# Shaping a nanobody against a DUF4258 domain-containing protein

This site posed a problem of mixed chemistry: a binder had to cover oily side chains on a largely helical surface while accommodating the polar groups among them. The target was a DUF4258 domain-containing protein from a Candidatus Melainabacteria bacterium. All structures and changes in binding came from computation, not measurement.

Target sequence: MDFSSIDFRLHAVQRMYERGITTVDVKEVMKNGKIIEQYLDDKPFPSYLISGFINEKSLHIVVAIDNKTKKAIIITVYEPDPKLWQAGFEKRR

Starting nanobody: QVQLQESGGGLVQPGGSLRLSCAASGSTSSIILTGWYRQVPGKERELVATITDDGVTAFADSARGRFTISRGNAKNTVYLQMNNLKPEDTAVYYCWSKSYSGGYSSTWGQGTQVTVSS

Predicted starting complex, target first:
Amino acid sequence: MDFSSIDFRLHAVQRMYERGITTVDVKEVMKNGKIIEQYLDDKPFPSYLISGFINEKSLHIVVAIDNKTKKAIIITVYEPDPKLWQAGFEKRR
Amino acid sequence: QVQLQESGGGLVQPGGSLRLSCAASGSTSSIILTGWYRQVPGKERELVATITDDGVTAFADSARGRFTISRGNAKNTVYLQMNNLKPEDTAVYYCWSKSYSGGYSSTWGQGTQVTVSS
């Protein structure tokens, strides 16, 4: 992914702070995480599911990329449910 | 503990502006997120805008482009600037904050009425 700035949707900030996830944590996962799913038909911009870790906590980030402005828009952030994801949190069960 | 006091509400005509203030006191250095909610009678509180301790802002779709949120120089007061107000913006506006000091806690202000009458 190629981006030069990160914006946050309101519900993303709300969910992050309900779970003790900071904007610093999200920025770290955006730099060092792995794209595990792509939703290229999403409107108005293609979106991606990013998996990464902060310390021992697994995070998933749904992000839309405006390729013209290189803006990453954080749509939602969550800790993946181990009932729905295999160990490592990169593949669905 | 953190205490929040809202001010700046009132009666305004459509198209007008108001600036709401949220003054925090107590353990204010532990605040990590401050937000504004609003509530129309009979409906759930709706999150309108947030500002993080590192200055990241976010807005509901209904507020984007019309409202701004900022923190004063002393960092203990958060402002919601509301422009181009509409009758749909009529509500009680609540300041809310989340703090972290060995654990998470949150608190609400008492609310301030905003009335936009046509």

Numbering runs sequentially along each chain, not by an antibody scheme. Residues belong to the binder unless assigned to the target.

## 1. Ile32 and Leu33

Methionine in place of Ile32, with tyrosine in place of Leu33, appeared to impair predicted binding. Both original CDR1 residues lay against the target's Tyr17, and Leu33 also reached its Val13. The mutant had no reliable pose, so its contacts were unknown.

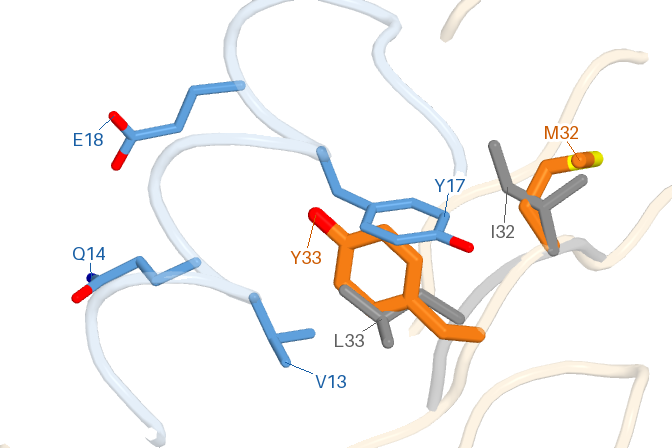
Met32 and Tyr33 overlaid on the earlier pose near the target's Val13 and Tyr17, with old side chains gray, new ones orange and target residues blue. These views use one predicted model apiece and draw its polar contacts as dashes; a bond that most other predictions lack is treated as absent in the text.

## 2. Lys98 and Tyr104

When the binder took on phenylalanine in place of Lys98 and leucine in place of Tyr104, the predicted result was weaker binding. In CDR3, Tyr104 had touched the target's Gly20, and Lys98 had hydrogen-bonded to the backbone of its Tyr17. Phenylalanine could not donate that bond, but no dependable pose showed whether this mattered.

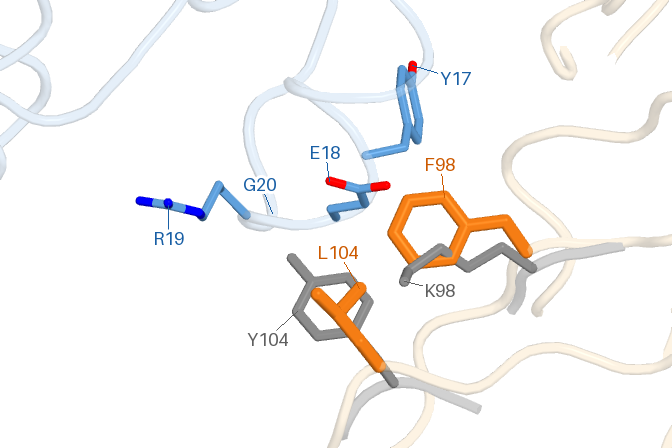
Phe98 and Leu104 overlaid on the earlier pose near the target's Tyr17 and Gly20.

## 3. Leu33 and Phe59

With alanine in place of Leu33 and leucine in place of Phe59, the modelled hold loosened. Phe59, in CDR2, had only grazed the target's Leu10. The new pose was uncertain, though alanine may have left the target's Val13 and Tyr17 less covered.

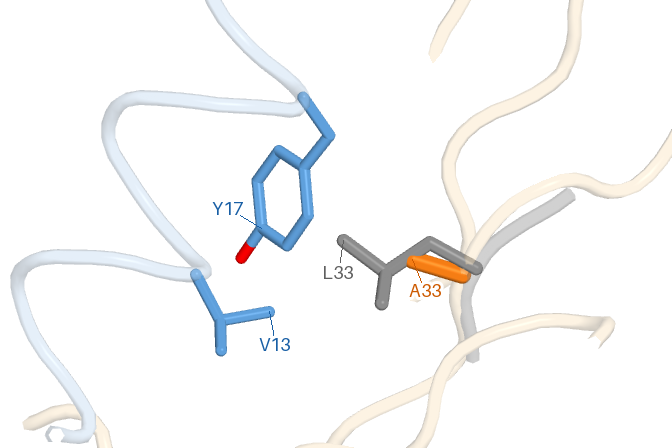
Ala33 with the target's Val13 and Tyr17.

## 4. Asp54 and Phe59

Next came tyrosine in place of Asp54 and valine in place of Phe59. The prediction was reduced binding, without a settled pose. Asp54, in CDR2, had hydrogen-bonded to the target's Thr23, an arrangement that a long aromatic side chain might not reproduce.

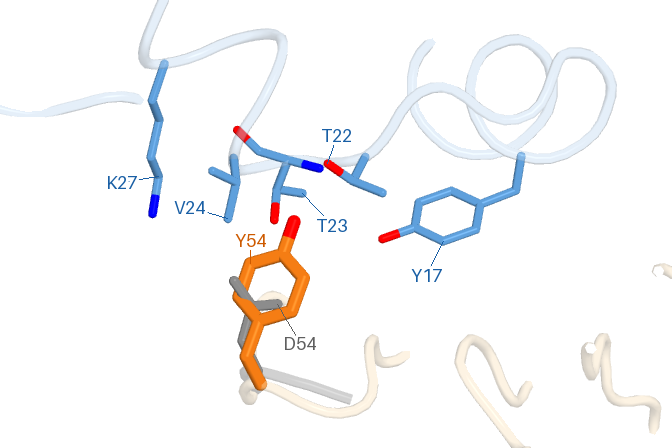
Tyr54 overlaid on the earlier pose near the target's Thr23 and Lys27.

## 5. Ile32 and Phe59

With the best design so far as baseline, valine in place of Ile32 and tyrosine in place of Phe59 kept predicted affinity about level. Val32 still met the target's Tyr17, and Tyr59 still only brushed its Leu10, although Lys98 lost its backbone hydrogen bond. Neither replacement was kept.

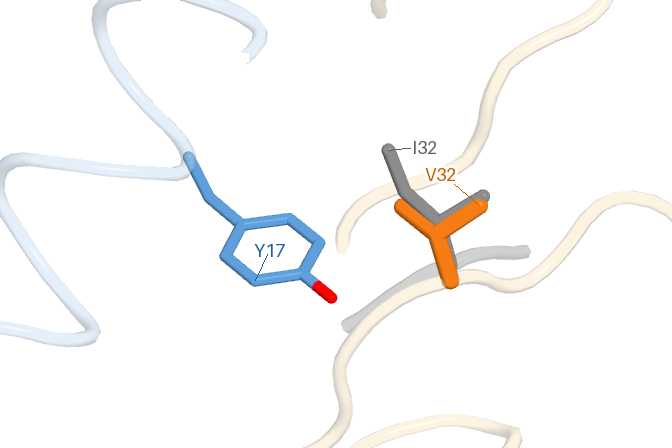
Val32 with the target's Tyr17.

## 6. Leu33 and Tyr104

The mutant with phenylalanine in place of Leu33 and histidine in place of Tyr104 seemingly had lower computed affinity. A rigid ring may have fitted the target's Val13 and Tyr17 less well than leucine, but without a trustworthy pose neither replacement could be singled out.

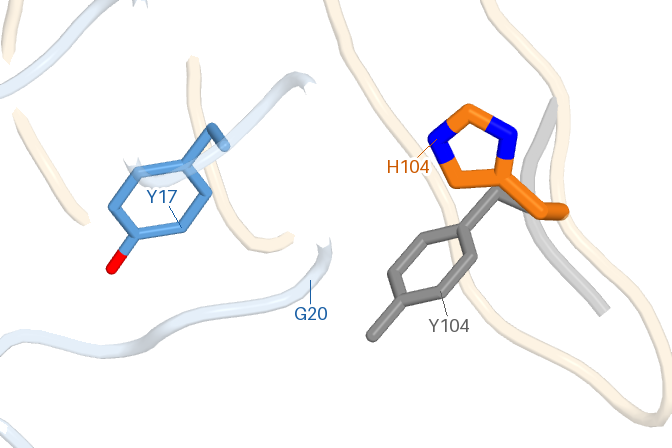
His104 overlaid on the earlier pose near the target's Tyr17 and Gly20.

## 7. Asp54 and Phe59

Glutamate in place of Asp54, with tyrosine in place of Phe59, appeared to weaken predicted binding and left the pose unresolved. Since mutant 5 had tolerated Tyr59, glutamate was the likelier cause. Its extra carbon may have misplaced the carboxylate relative to the target's Thr23.

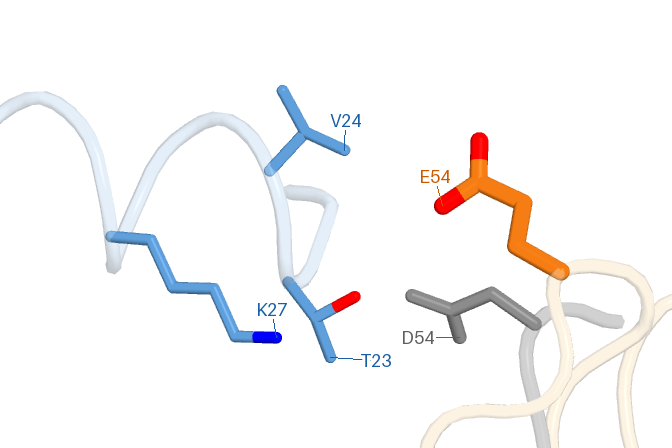
Glu54 with the target's Thr23, Val24 and Lys27.

## 8. Tyr100 and Tyr104

When the binder took on serine in place of Tyr100 and glycine in place of Tyr104, predicted binding improved. Neither new CDR3 residue touched the target steadily, nor had Tyr100. The contact with the target's Gly20 vanished, as did the Lys98 hydrogen bond, so contacts did not explain the gain. This became the best design so far.

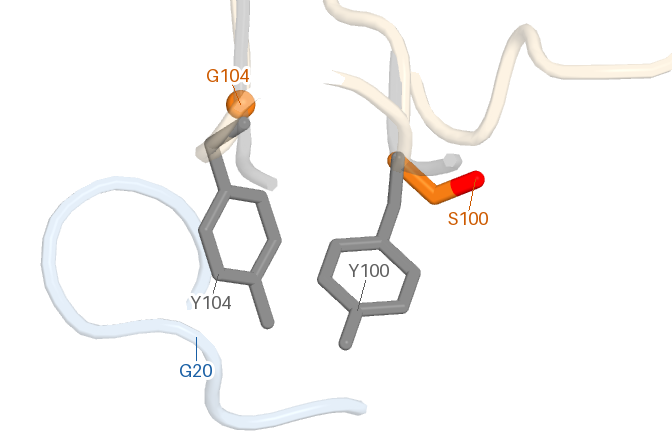
Ser100 and Gly104 with the target's Gly20.

## 9. Ala58 and Lys98

With glycine in place of Ala58 and leucine in place of Lys98, the modelled hold loosened greatly, and no clear pose emerged. Ala58, in CDR2, had rested on the target's Leu10, and Lys98 on its Tyr17. Glycine may have both uncovered that leucine and made the backbone too flexible.

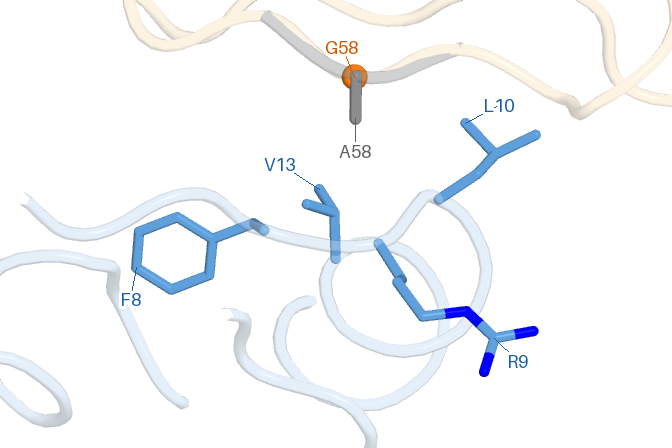
Gly58 overlaid on the earlier pose near the target's Phe8 and Leu10.

## 10. Asp54 and Lys98

The next mutant carried lysine in place of Asp54 and arginine in place of Lys98. The prediction was sharply reduced binding, with an uncertain pose. Lysine removed the carboxylate that had bonded to the target's Thr23, while arginine brought a broader cation to a position beside its Tyr17. Either could have contributed.

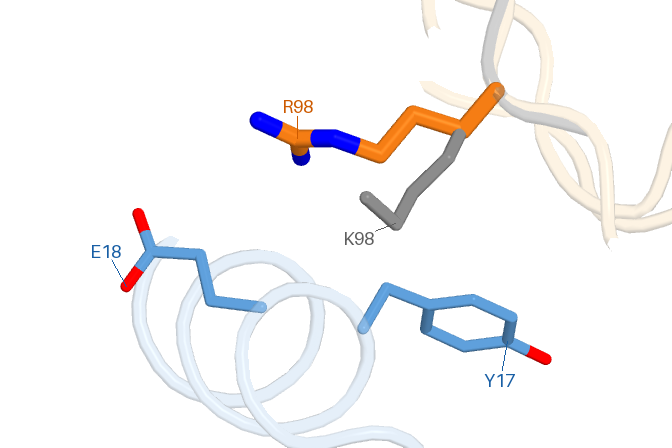
Arg98 overlaid on the earlier pose near the target's Tyr17 and Glu18.

## 11. Asp54 and Val56

Against the best design so far, asparagine in place of Asp54 and phenylalanine in place of Val56 lowered predicted affinity steeply. Val56, in CDR2, had nestled against the target's Phe8 and Thr23. A ring may have crowded that space, or asparagine's neutral amide may have suited the threonine less; no reliable pose distinguished these possibilities.

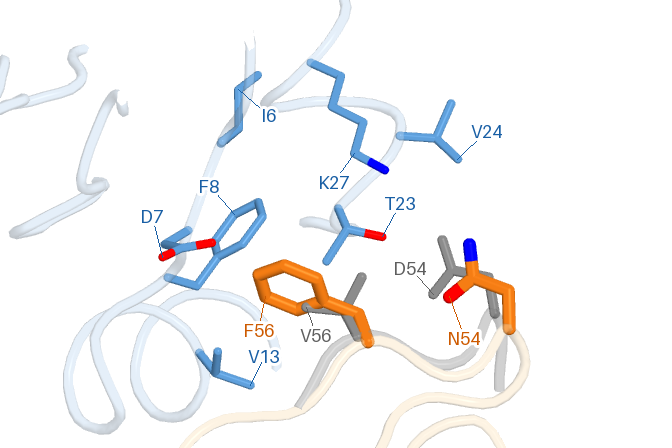
Asn54 and Phe56 overlaid on the earlier pose near the target's Phe8 and Thr23.

## 12. Ile32 and Asp54

The mutant with tyrosine in place of Ile32 and glutamate in place of Asp54 seemingly had far lower computed affinity, and its placement was unsure. Glutamate again accompanied a loss, although a bulky ring beside the target's Tyr17 could also have interfered.

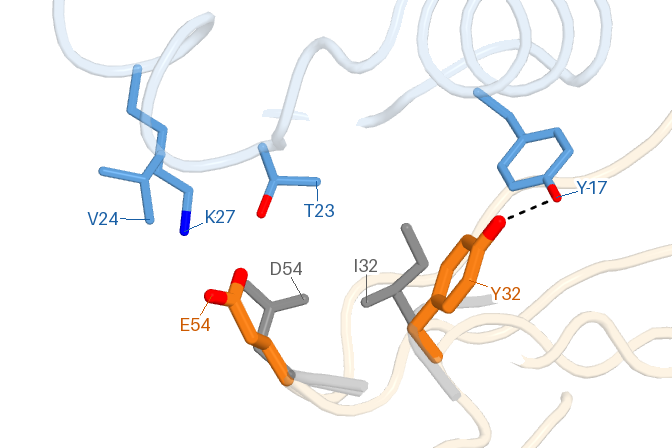
Tyr32 and Glu54 with the target's Tyr17 and Thr23.

## 13. Thr57 and Phe59

Phenylalanine in place of Thr57, with leucine in place of Phe59, appeared to impair predicted binding severely, leaving no dependable pose. The original CDR2 residues had merely skimmed the target's Phe8 and Leu10, respectively, so their contacts did not account for the loss.

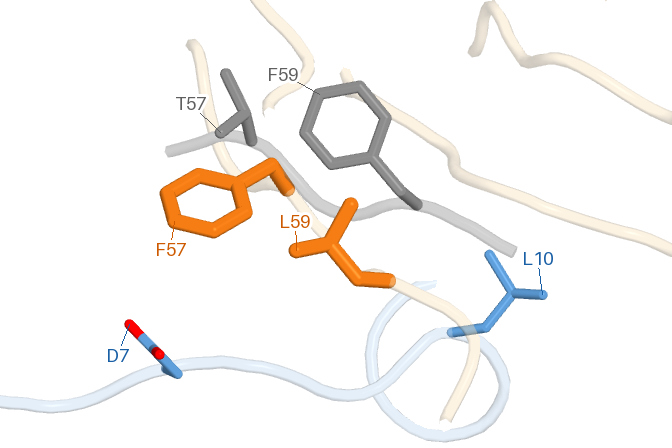
Phe57 and Leu59 with the target's Asp7 and Leu10.

## 14. Thr50 and Phe59

When the binder took on asparagine in place of Thr50 and glutamate in place of Phe59, predicted binding improved greatly. Thr50, in CDR2, had contacted only the target's Leu10. Asn50 lay against the target's Leu10 and Val13 and hydrogen-bonded to its Leu10 backbone and Gln14. Leu33 traded the target's Val13 for its Gln14, which Trp96 also reached. Glu59 stayed peripheral, suggesting that Asn50 mattered more, though it was not tested alone. Both replacements were carried forward.

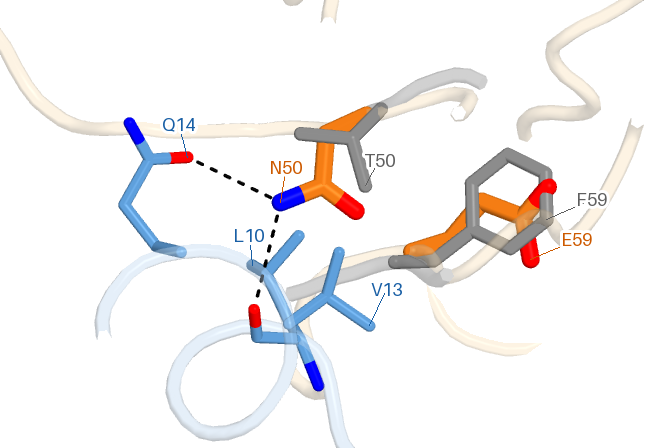
Asn50 and Glu59 with the target's Leu10, Val13 and Gln14.

## 15. Asn50 and Val56

With threonine in place of Asn50 and arginine in place of Val56, the modelled hold loosened markedly, and the pose became unclear. Reverting to threonine presumably shortened the reach toward the target's Val13 and Gln14, while arginine put a long, charged group where valine had met its Phe8 and Thr23.

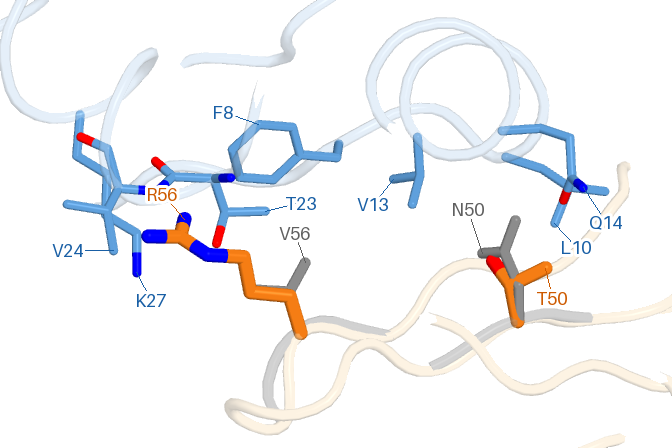
Thr50 and Arg56 overlaid on the earlier pose near the target's Phe8, Leu10 and Thr23.

## 16. Leu33 and Asn50

Then came phenylalanine in place of Leu33 and glutamate in place of Asn50. The prediction was much weaker binding, with no settled pose. Burying a charge against the target's Leu10 and Val13 would probably have been costly, and Phe33 may have crowded its Gln14 and Tyr17.

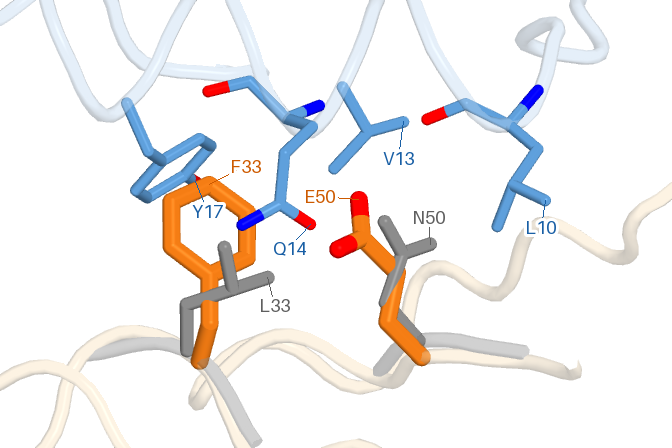
Phe33 and Glu50 overlaid on the earlier pose near the target's Leu10, Val13, Gln14 and Tyr17.

## 17. Asn50 and Thr52

Relative to the best design so far, leucine in place of Asn50 and valine in place of Thr52 raised predicted affinity. Leu50 gave up the hydrogen bonds but fitted against the target's Leu10, Val13 and Gln14. Val52, also in CDR2, kept threonine's contact with the target's Tyr17 and added its Thr23. Leu33 and Trp96 no longer met the target's Gln14. Broader nonpolar packing plausibly outweighed those losses, and both replacements were kept.

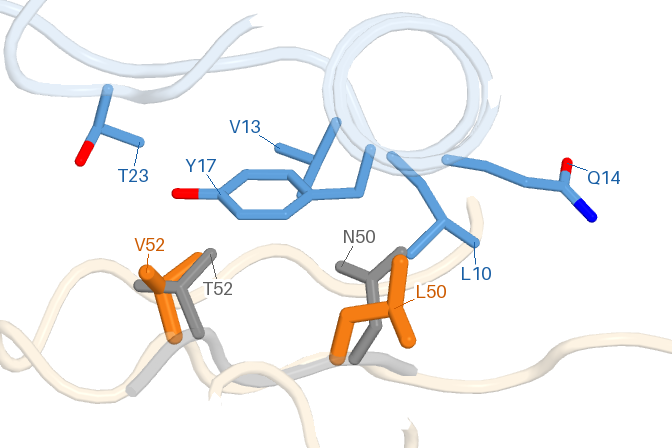
Leu50 and Val52 with the target's Leu10, Val13, Gln14, Tyr17 and Thr23.

## 18. Ile32 and Leu33

The mutant with valine in place of Ile32 and tyrosine in place of Leu33 seemingly had far lower computed affinity. Tyr33 touched the target's Val13 and Tyr17 and hydrogen-bonded to its Ile21 backbone. The target's Tyr17 lost Val32 and Val52 as partners, instead meeting Leu50 and Trp96 and hydrogen-bonding to Tyr37. Leu50 also left the target's Gln14. The larger residue at 33 may have forced a less favorable arrangement despite the new bonds.

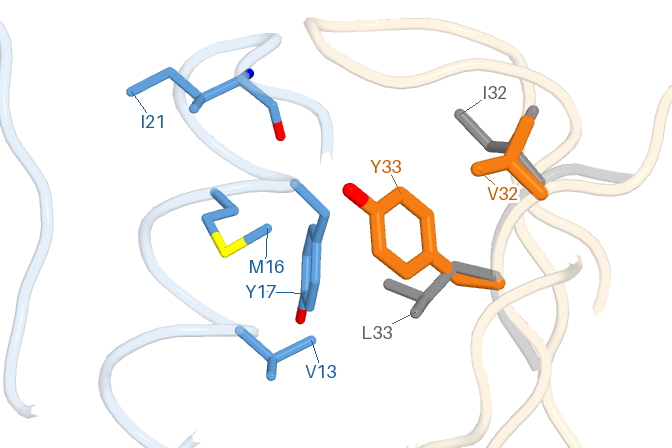
Val32 and Tyr33 with the target's Val13, Tyr17 and Ile21.

## What the target wants

Mutant 17 was the best design overall, with a confidently modelled interface and far better predicted binding than the start. It carried Leu50, Val52, Glu59, Ser100 and Gly104.

Final nanobody: QVQLQESGGGLVQPGGSLRLSCAASGSTSSIILTGWYRQVPGKERELVALIVDDGVTAEADSARGRFTISRGNAKNTVYLQMNNLKPEDTAVYYCWSKSSSGGGSSTWGQGTQVTVSS

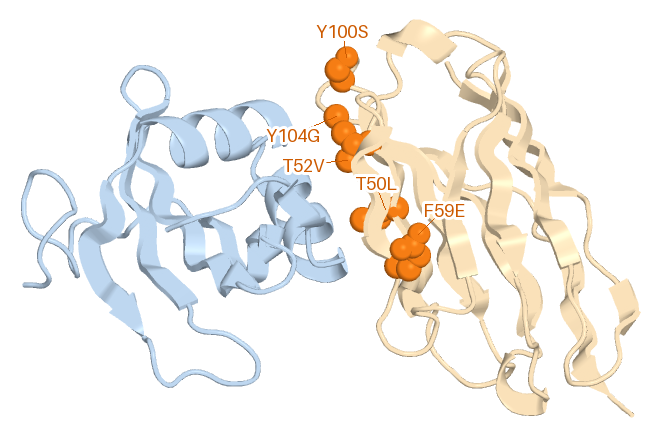
The final complex, with the target pale blue, the binder pale orange and side chains that differ from the start as orange spheres.

The predictions favored compact aliphatic side chains across the site. Leu50, Ala58 and the framework's Leu47 covered the target's Leu10, with Leu50 extending to its Val13 and Gln14. Ile32, Leu33 and Val52 met the target's Tyr17, and Val56 bridged its Phe8 and Thr23. Asp54 supplied the hydrogen bond to that threonine, and every mutant replacing it fared worse. CDR3 needed no steady contact, and small residues at 100 and 104 were favored together.

Because replacements came in pairs, the warnings remain inferences. The predictions argued against aromatic rings at 32, 33 and 56, charge at 50 or 56, and shrinking Leu33 or Ala58. They favored close nonpolar fit over simply adding hydrogen bonds.